Q: What chemical problem does this site on DinB, a damage-inducible protein from Alkalihalobacillus, pose?

A: It mixes greasy side chains with histidines and acidic groups across helices, strands and loops. A binder has to cover nonpolar surface without leaving buried polar groups unpaired.

Q: The target sequence is: MFRKLDDFVNIWQVESQKTIQLLTHVTDETLDQNIVENHNTIGWLSWHLGVSVIGLGGLASIPFSINKNQKQIPRTADEIVNTYEIATSEFLSYVKKNWDDQELLKEIDMFGQKIPLGTLLFMIIEHQTHHRGQLTVLMRQAGLKVTGLFGPTKEEQ

The starting minibinder, of 64 residues, is: MSLLEERAKAYDEFFEADDFFFEIFENFPPGIDIDKLPEEYKPKVRKFQEAFKKFRELEKKLNQ

In silico complex, binder last:
Amino acid sequence: MFRKLDDFVNIWQVESQKTIQLLTHVTDETLDQNIVENHNTIGWLSWHLGVSVIGLGGLASIPFSINKNQKQIPRTADEIVNTYEIATSEFLSYVKKNWDDQELLKEIDMFGQKIPLGTLLFMIIEHQTHHRGQLTVLMRQAGLKVTGLFGPTKEEQ
Amino acid sequence: MSLLEERAKAYDEFFEADDFFFEIFENFPPGIDIDKLPEEYKPKVRKFQEAFKKFRELEKKLNQ
């Protein structure tokens, strides 16, 4: 649970930039690739990283410019990374402008469960890290470059 | 199993339930009554509620 907004802001900037760098190596041709049939594809994971920011941010009443009614995974990797950039930038800008440490103690309703905003923010970071890890495995199997996580990757050496 | 390991396990169960949660949020108004969801979504929403309740109980034990 975050108790200091600045701790979240600092982590969010680092983590979102790492994900943006990773997503720049996703290609249109690999969007449908997965490890096994009926499981998450590169396109699904890449898109989910961005739309989950919008979804969880929306529970905290954060406004987004991105159309929430877009249900289908884009057929272009550029649209996926651009959506992620916009979503993460708007999320951060709103939180920095409108929240403080006391706001982190306020609770929201998630389908009848009350959670503090500081817990929601921590859940978003864990969710992003979890799915980004899944994405890196798929990207390596597809022969895509994986960069910008924790120190140099094999591809960066 | 330690309390930290129990919390981590409950969090993993919650995460597995929440992948479906974002699909619901994208397709239905926020705060929709669970009874108004299509039947195929109801079991996963109930699983989410149970996993999150367990997670909250363990979090309170760890944080006082």

Where does it stand?

A: It has no reliable placement on the target, and serves as the initial baseline. All structures and outcomes here are computed by structure prediction, not measured.

Q: What comes of Y to L at position 11, in the binder's first helix?

A: Without a settled pose, Y11 has no assignable partners. The mutation is predicted to be neutral. Leucine leaves the binder unplaced, and the baseline stays.

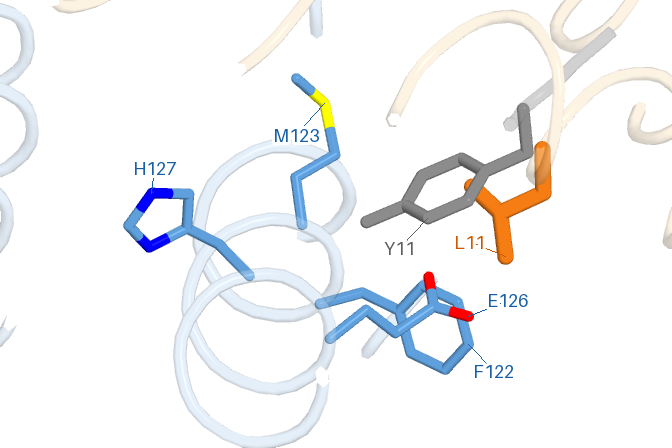
Y to L at position 11, with the old side chain gray, the new one orange, and target F122, M123, E126 and H127 blue. The close-ups each come from a single predicted structure, whose polar contacts are dashed; a bond that most other predictions lack is treated as absent in the text.

Q: And F to Y at position 14, D to N at 19, Q to T at 49 and K to L at 53?

A: These span both helices, with no known contacts to lose. The step is predicted to be neutral, yields no dependable pose and is not kept.

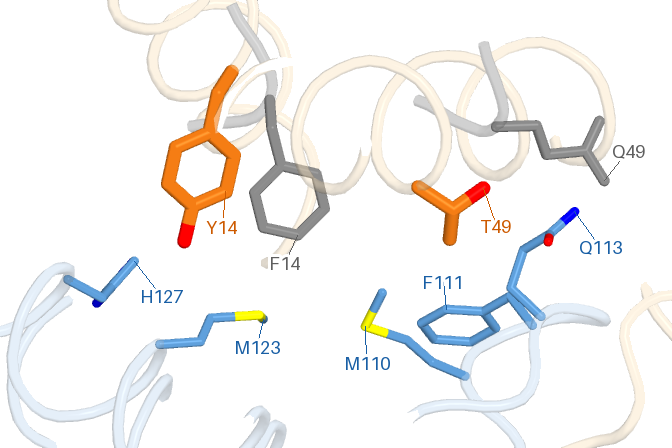
Q to T at position 49 and F to Y at 14, with target M110, F111, Q113 and M123.

Q: What about Y to A at position 11, F to M at 14, and F to V at both 15 and 22?

A: Four rings leave the first helix, and the modelled interaction is essentially unchanged. The binder still finds no definite position, so the baseline stands.

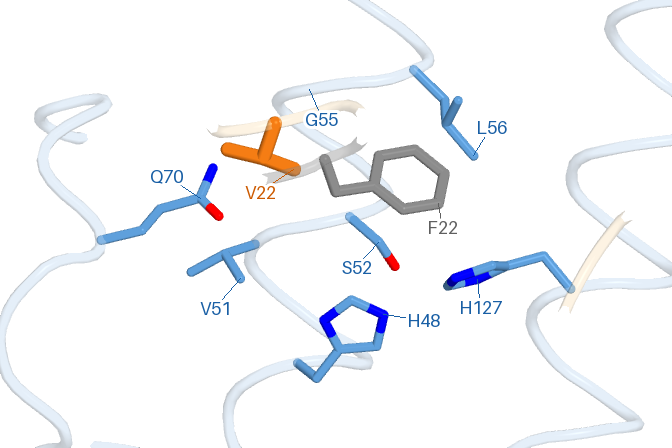
F to V at position 22, with target S52, G55, L56 and H127.

Q: How does F to L at position 48 fare?

A: Trimming this second-helix side chain is predicted to be neutral. Neither version docks convincingly, leaving no contacts to interpret, and phenylalanine stays.

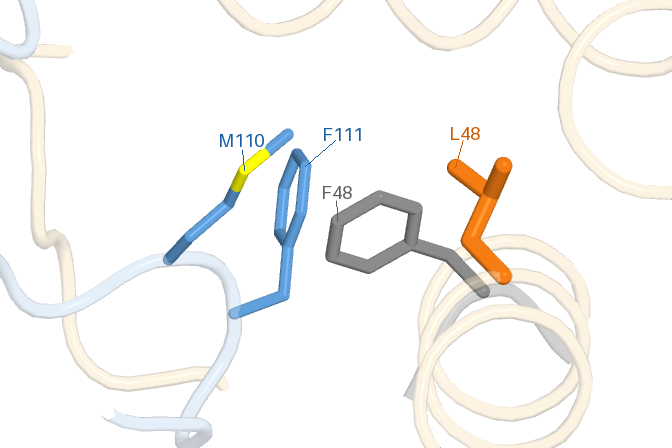
F to L at position 48, with target M110 and F111.

Q: Then Y to A at position 11, F to V at 15, F to A at 25 and N to D at 27?

A: The first helix loses bulk and gains a negative charge. This is also predicted to be neutral, with placement still uncertain, and nothing carries forward.

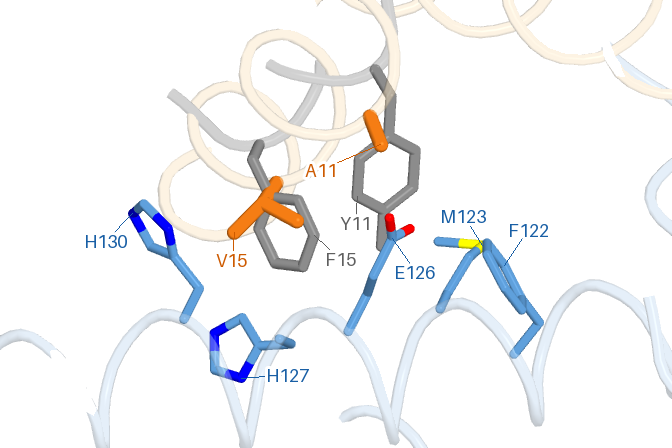
F to V at position 15 and Y to A at 11, with target F122, E126, H127 and H130.

Q: What follows from D to L at position 18, N to D at 27, Q to H at 49 and F to Y at 55?

A: The old residues, two in each helix, have no defined partners. The step is predicted to be beneficial and becomes the baseline, now with a definite pose. Binder L18 rests against target M123 and H127. Binder H49 hydrogen-bonds to the backbone of target M110 and F111, and touches F111, G112 and Q113. Binder D27 and Y55 make no consistent contact. Replacing a charge beside methionine and securing the target's loop could both help, but no mutation is isolated.

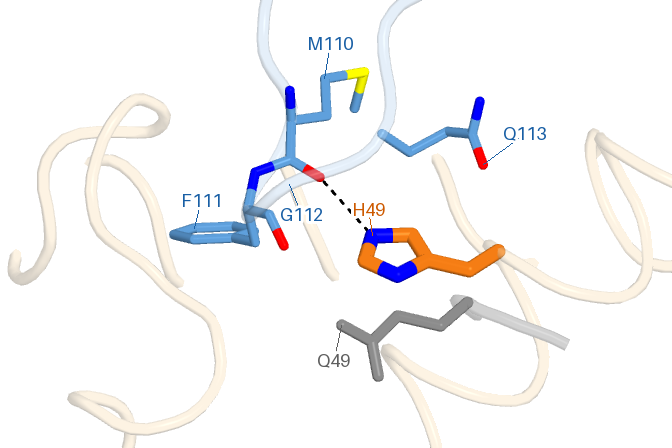
Q to H at position 49, with target M110, F111, G112 and Q113.

Q: What does R to F at position 56 do?

A: In the binder's second helix, R56 lies against target P116. The mutation is predicted to be tolerated, and the baseline is unchanged. Phenylalanine meets target I115, T119 and M123 as the pose shifts. The first helix gains contacts with target W44 and Q70 but loses some with M110, M123 and H127, so the changes may cancel.

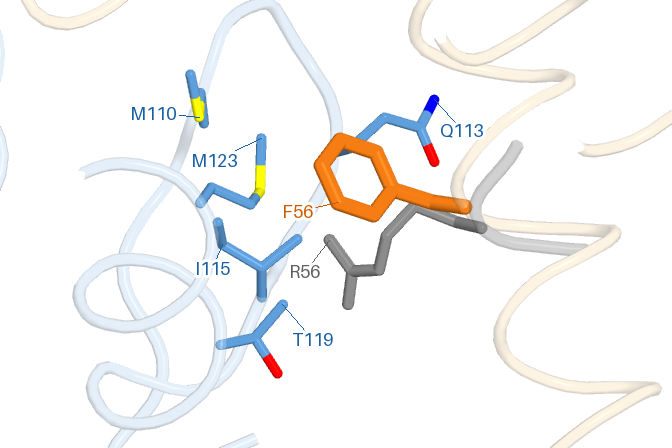
R to F at position 56, with the old binder overlaid on the new pose near target I115, T119 and M123.

Q: And L to F at position 18, D to L at 19, I to G at 24 and H to F at 49?

A: Binder L18 touches target M123 and H127, while D19 hydrogen-bonds to target H48, H127 and H131. Binder I24 touches target F111, and H49 bonds to the backbone there. The step is predicted to be damaging and is discarded. The binder loses its defined pose, plausibly because neither leucine nor phenylalanine can replace those hydrogen bonds, though glycine may also loosen the helix.

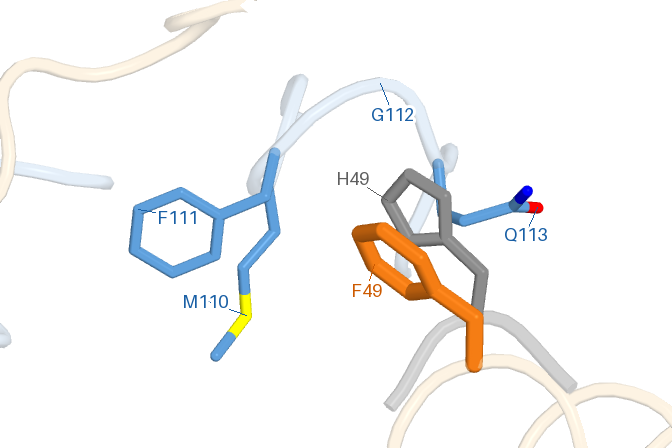
H to F at position 49, with target M110, F111, G112 and Q113.

Q: What about R to Y at position 56?

A: The arginine's partner is again target P116. This mutation is predicted to be neutral and is not adopted. Tyrosine touches the same proline, suggesting that this contact needs no positive charge.

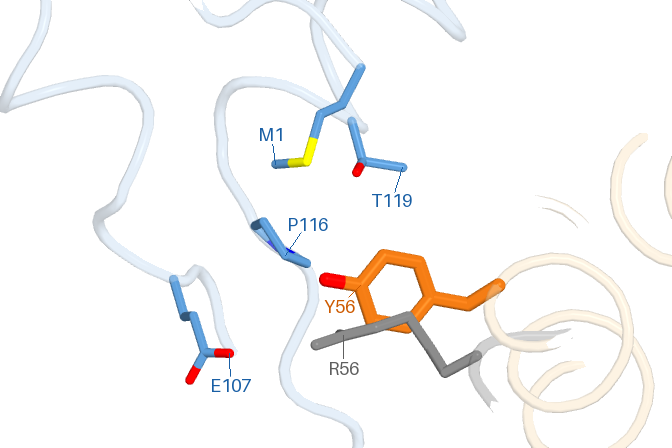
R to Y at position 56, with target M1, E107, P116 and T119.

Q: How about F to L at position 25?

A: Late in the binder's first helix, F25 contacts target L59, M110 and F111. Leucine is predicted to be tolerated, though the baseline keeps phenylalanine. Of those partners only F111 remains, and some packing elsewhere goes. A new salt bridge from binder E26 to target K71 may compensate.

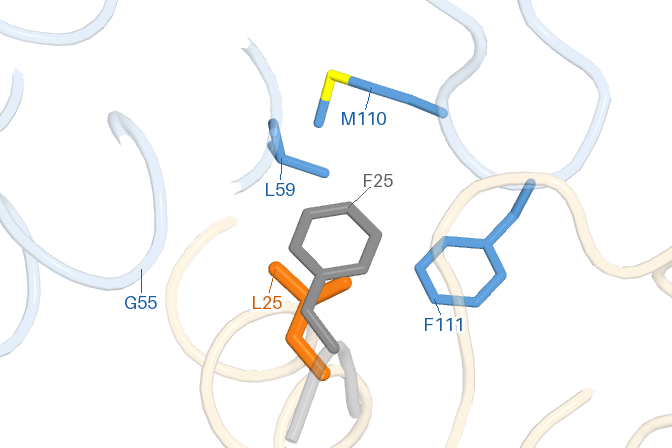
F to L at position 25, with target L59, M110 and F111.

Q: What happens with F to K at position 52?

A: From the binder's second helix, F52 covers Q113 and I115 on a target strand. The mutation is predicted to be deleterious and is dropped. No reliable pose survives, probably because a flexible, charged lysine is a poor substitute for a flat ring against isoleucine.

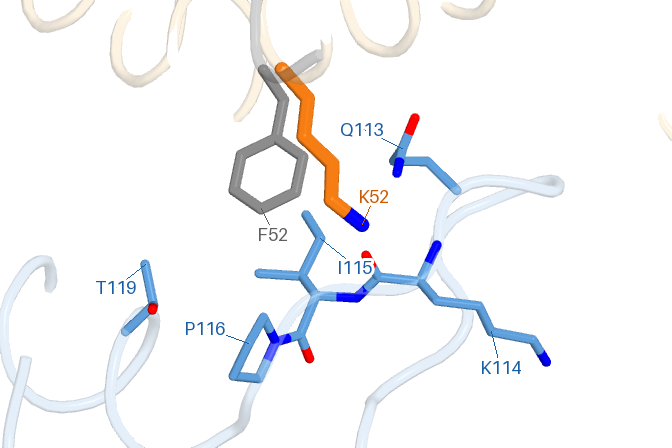
F to K at position 52, overlaid on the earlier pose, with target Q113, I115 and P116.

Q: And D to L at position 19, F to Y at 22, P to K at 30 and F to W at 52?

A: Binder D19 bonds to the three target histidines, and F22 touches target S52, G55, L56, I124 and H127. In the binder's loop, P30 meets target L59 and shares a backbone hydrogen bond with F111, while binder F52 covers the target strand. The modelled interaction gets weaker, so the baseline holds. Placement becomes uncertain, as in the other step with leucine at 19. That hints that the aspartate matters, but both steps carry other mutations.

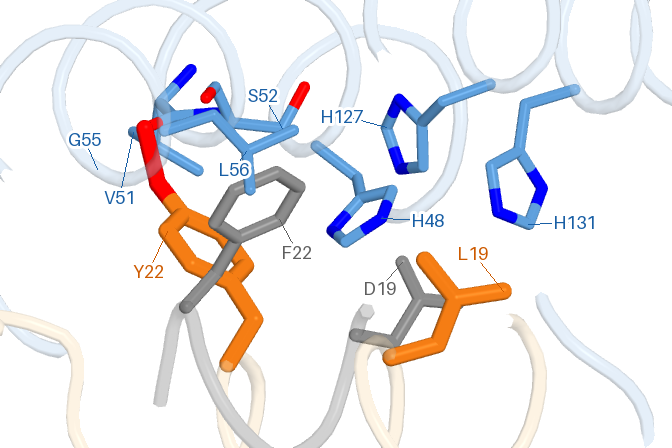
F to Y at position 22 and D to L at 19, with target H48, L56, H127 and H131.

Q: What of F to M at position 14 alone?

A: Binder F14 sits against target I115 and M123. The mutation is predicted to be advantageous and joins the baseline. Methionine retains only M123. Binder Y11 gains target F122 and binder F52 gains target P116, while H49 stops packing against target F111. A flexible side chain may let the helices settle better. Its earlier appearance brings no gain, perhaps because that design has no pose to refine.

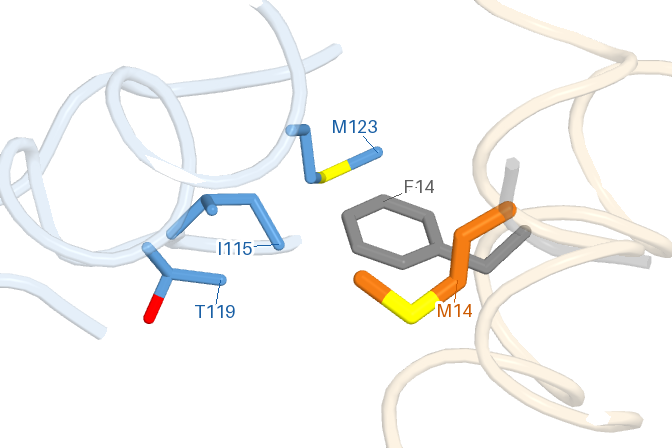
F to M at position 14, with target I115, T119 and M123.

Q: And F to I at position 22?

A: In this baseline, F22 lies on S52, G55 and L56 of a target helix. The modelled interaction gets stronger, and isoleucine is carried forward. It keeps S52 and L56, while target F111 gains packing from binder P30 and loses it from binder F28. A compact, branched group may fit this helix face better than a ring.

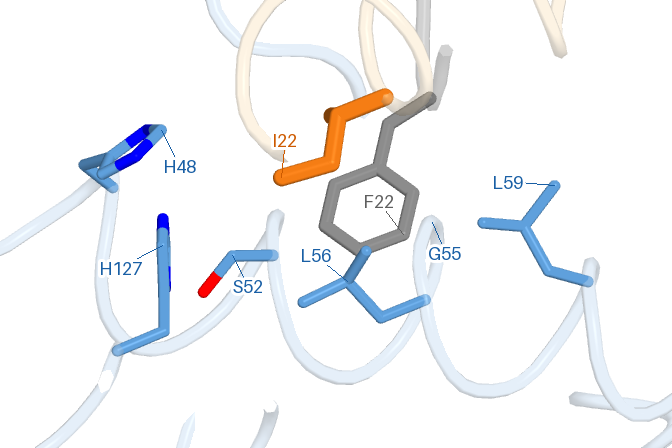
F to I at position 22, with target S52, G55 and L56.

Q: How does Y to A at position 11 fare by itself?

A: Binder Y11 touches target M1, F122, M123 and E126, and hydrogen-bonds to that glutamate. Alanine is predicted to be tolerated, but is not kept. It only grazes E126, and binder L18 and I24 lose contacts too. A new salt bridge from binder R7 to target E126 may help offset these losses.

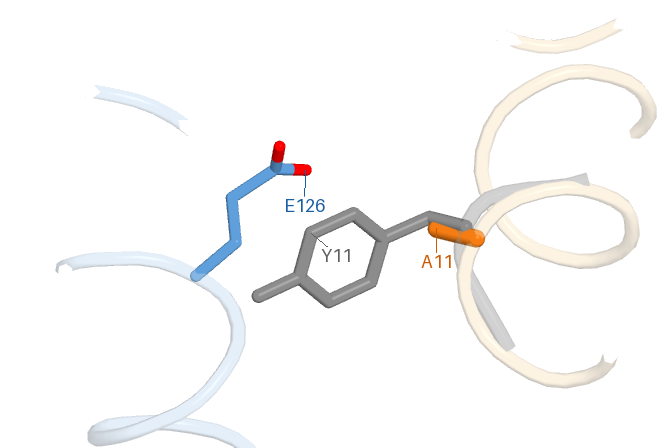
Y to A at position 11, with the old binder overlaid on the new pose near target E126.

Q: What about I to M at position 22, P to N at 30, V to L at 45 and K to H at 53?

A: Binder I22 touches target S52 and L56, and P30 holds target L59 and F111. In the second helix, V45 meets target F111 and K53 meets target Q113. The step is predicted to be deleterious and is set aside. Methionine adds target V51 and G55, but binder N30 and H53 have no lasting partners, and L45 only brushes target F111. A looser hold on the target's loop is a plausible cause, though no single mutation can be blamed.

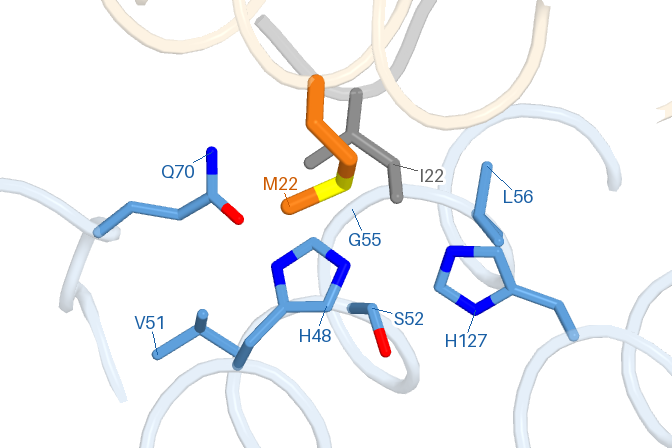
I to M at position 22, with target V51, S52, G55 and L56.

Q: And I to L at position 24, G to T at 31, I to V at 32 and K to N at 53?

A: Binder I24 and the loop's I32 contact target F111, G31 skims target D109, and K53 touches target Q113. The combination is predicted to be beneficial and becomes the baseline. Leucine keeps F111, threonine rests on D109, and asparagine hydrogen-bonds to Q113, while valine scarcely reaches target F111 and G112. The added polar contacts may explain the gain, but the credit belongs to the set.

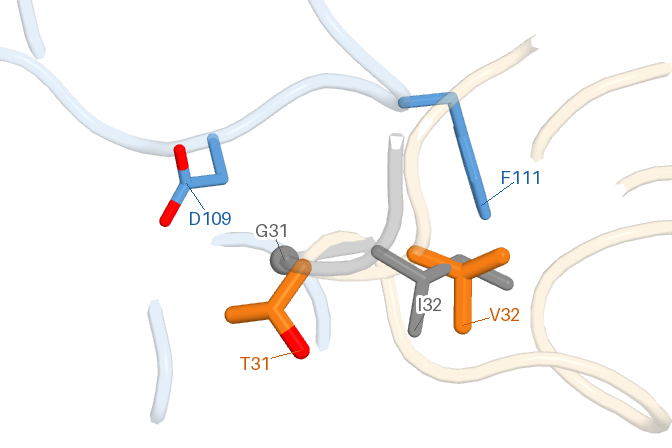
I to V at position 32 and G to T at 31, with target D109 and F111.

Q: What does F to I at position 21 do?

A: From the binder's first helix, F21 contacts target M110 and F111. The mutation is predicted to be damaging, so phenylalanine stays. Isoleucine reaches only F111. Binder P30 also loses its packing there, and binder Y11 and Y55 lose target M1. The ring's longer reach probably helps seat the binder.

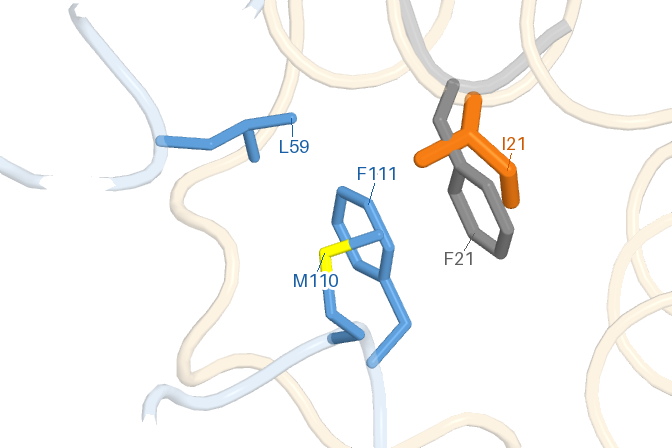
F to I at position 21, with target L59, M110 and F111.

Q: Which design is best overall?

A: The current baseline, whose interface is confidently modelled and which is predicted to be far better than the start: MSLLEERAKAYDEMFEALDFFIELFEDFPPTVDIDKLPEEYKPKVRKFHEAFNKYRELEKKLNQ

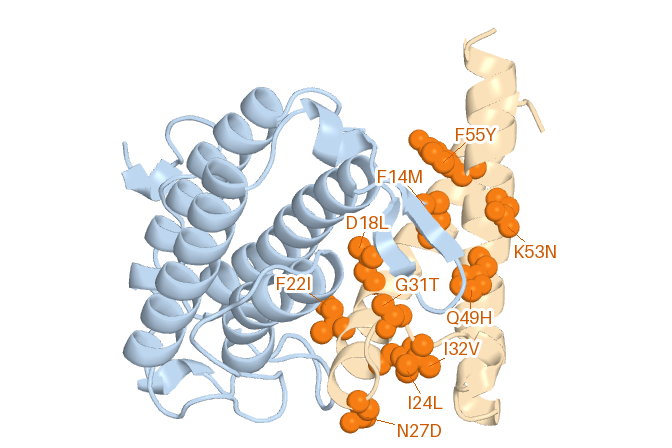
The whole final complex, with the target pale blue, the binder pale orange and side chains that differ from the start as orange spheres.

Q: What does this target want from a binder?

A: The predictions favor nonpolar cover around target M110 and F111, supplied by binder F21, L24, P30, L37 and F48, with backbone hydrogen bonds from binder P30 and I34. Rings suit binder positions 21 and 52. Against the target helices, flexible M14 and compact I22 are favored over phenylalanine, alongside binder F15, L18 and F25.

The favored design also pairs polar groups: binder D19 with the target histidines, H49 with the target backbone and N53 with target Q113, although none is tested alone. Binder positions 11, 25 and 56 accept the substitutions tried. The predictions argue against lysine at 52, isoleucine at 21, and combinations that make 19 or 49 greasy or remove the proline at 30.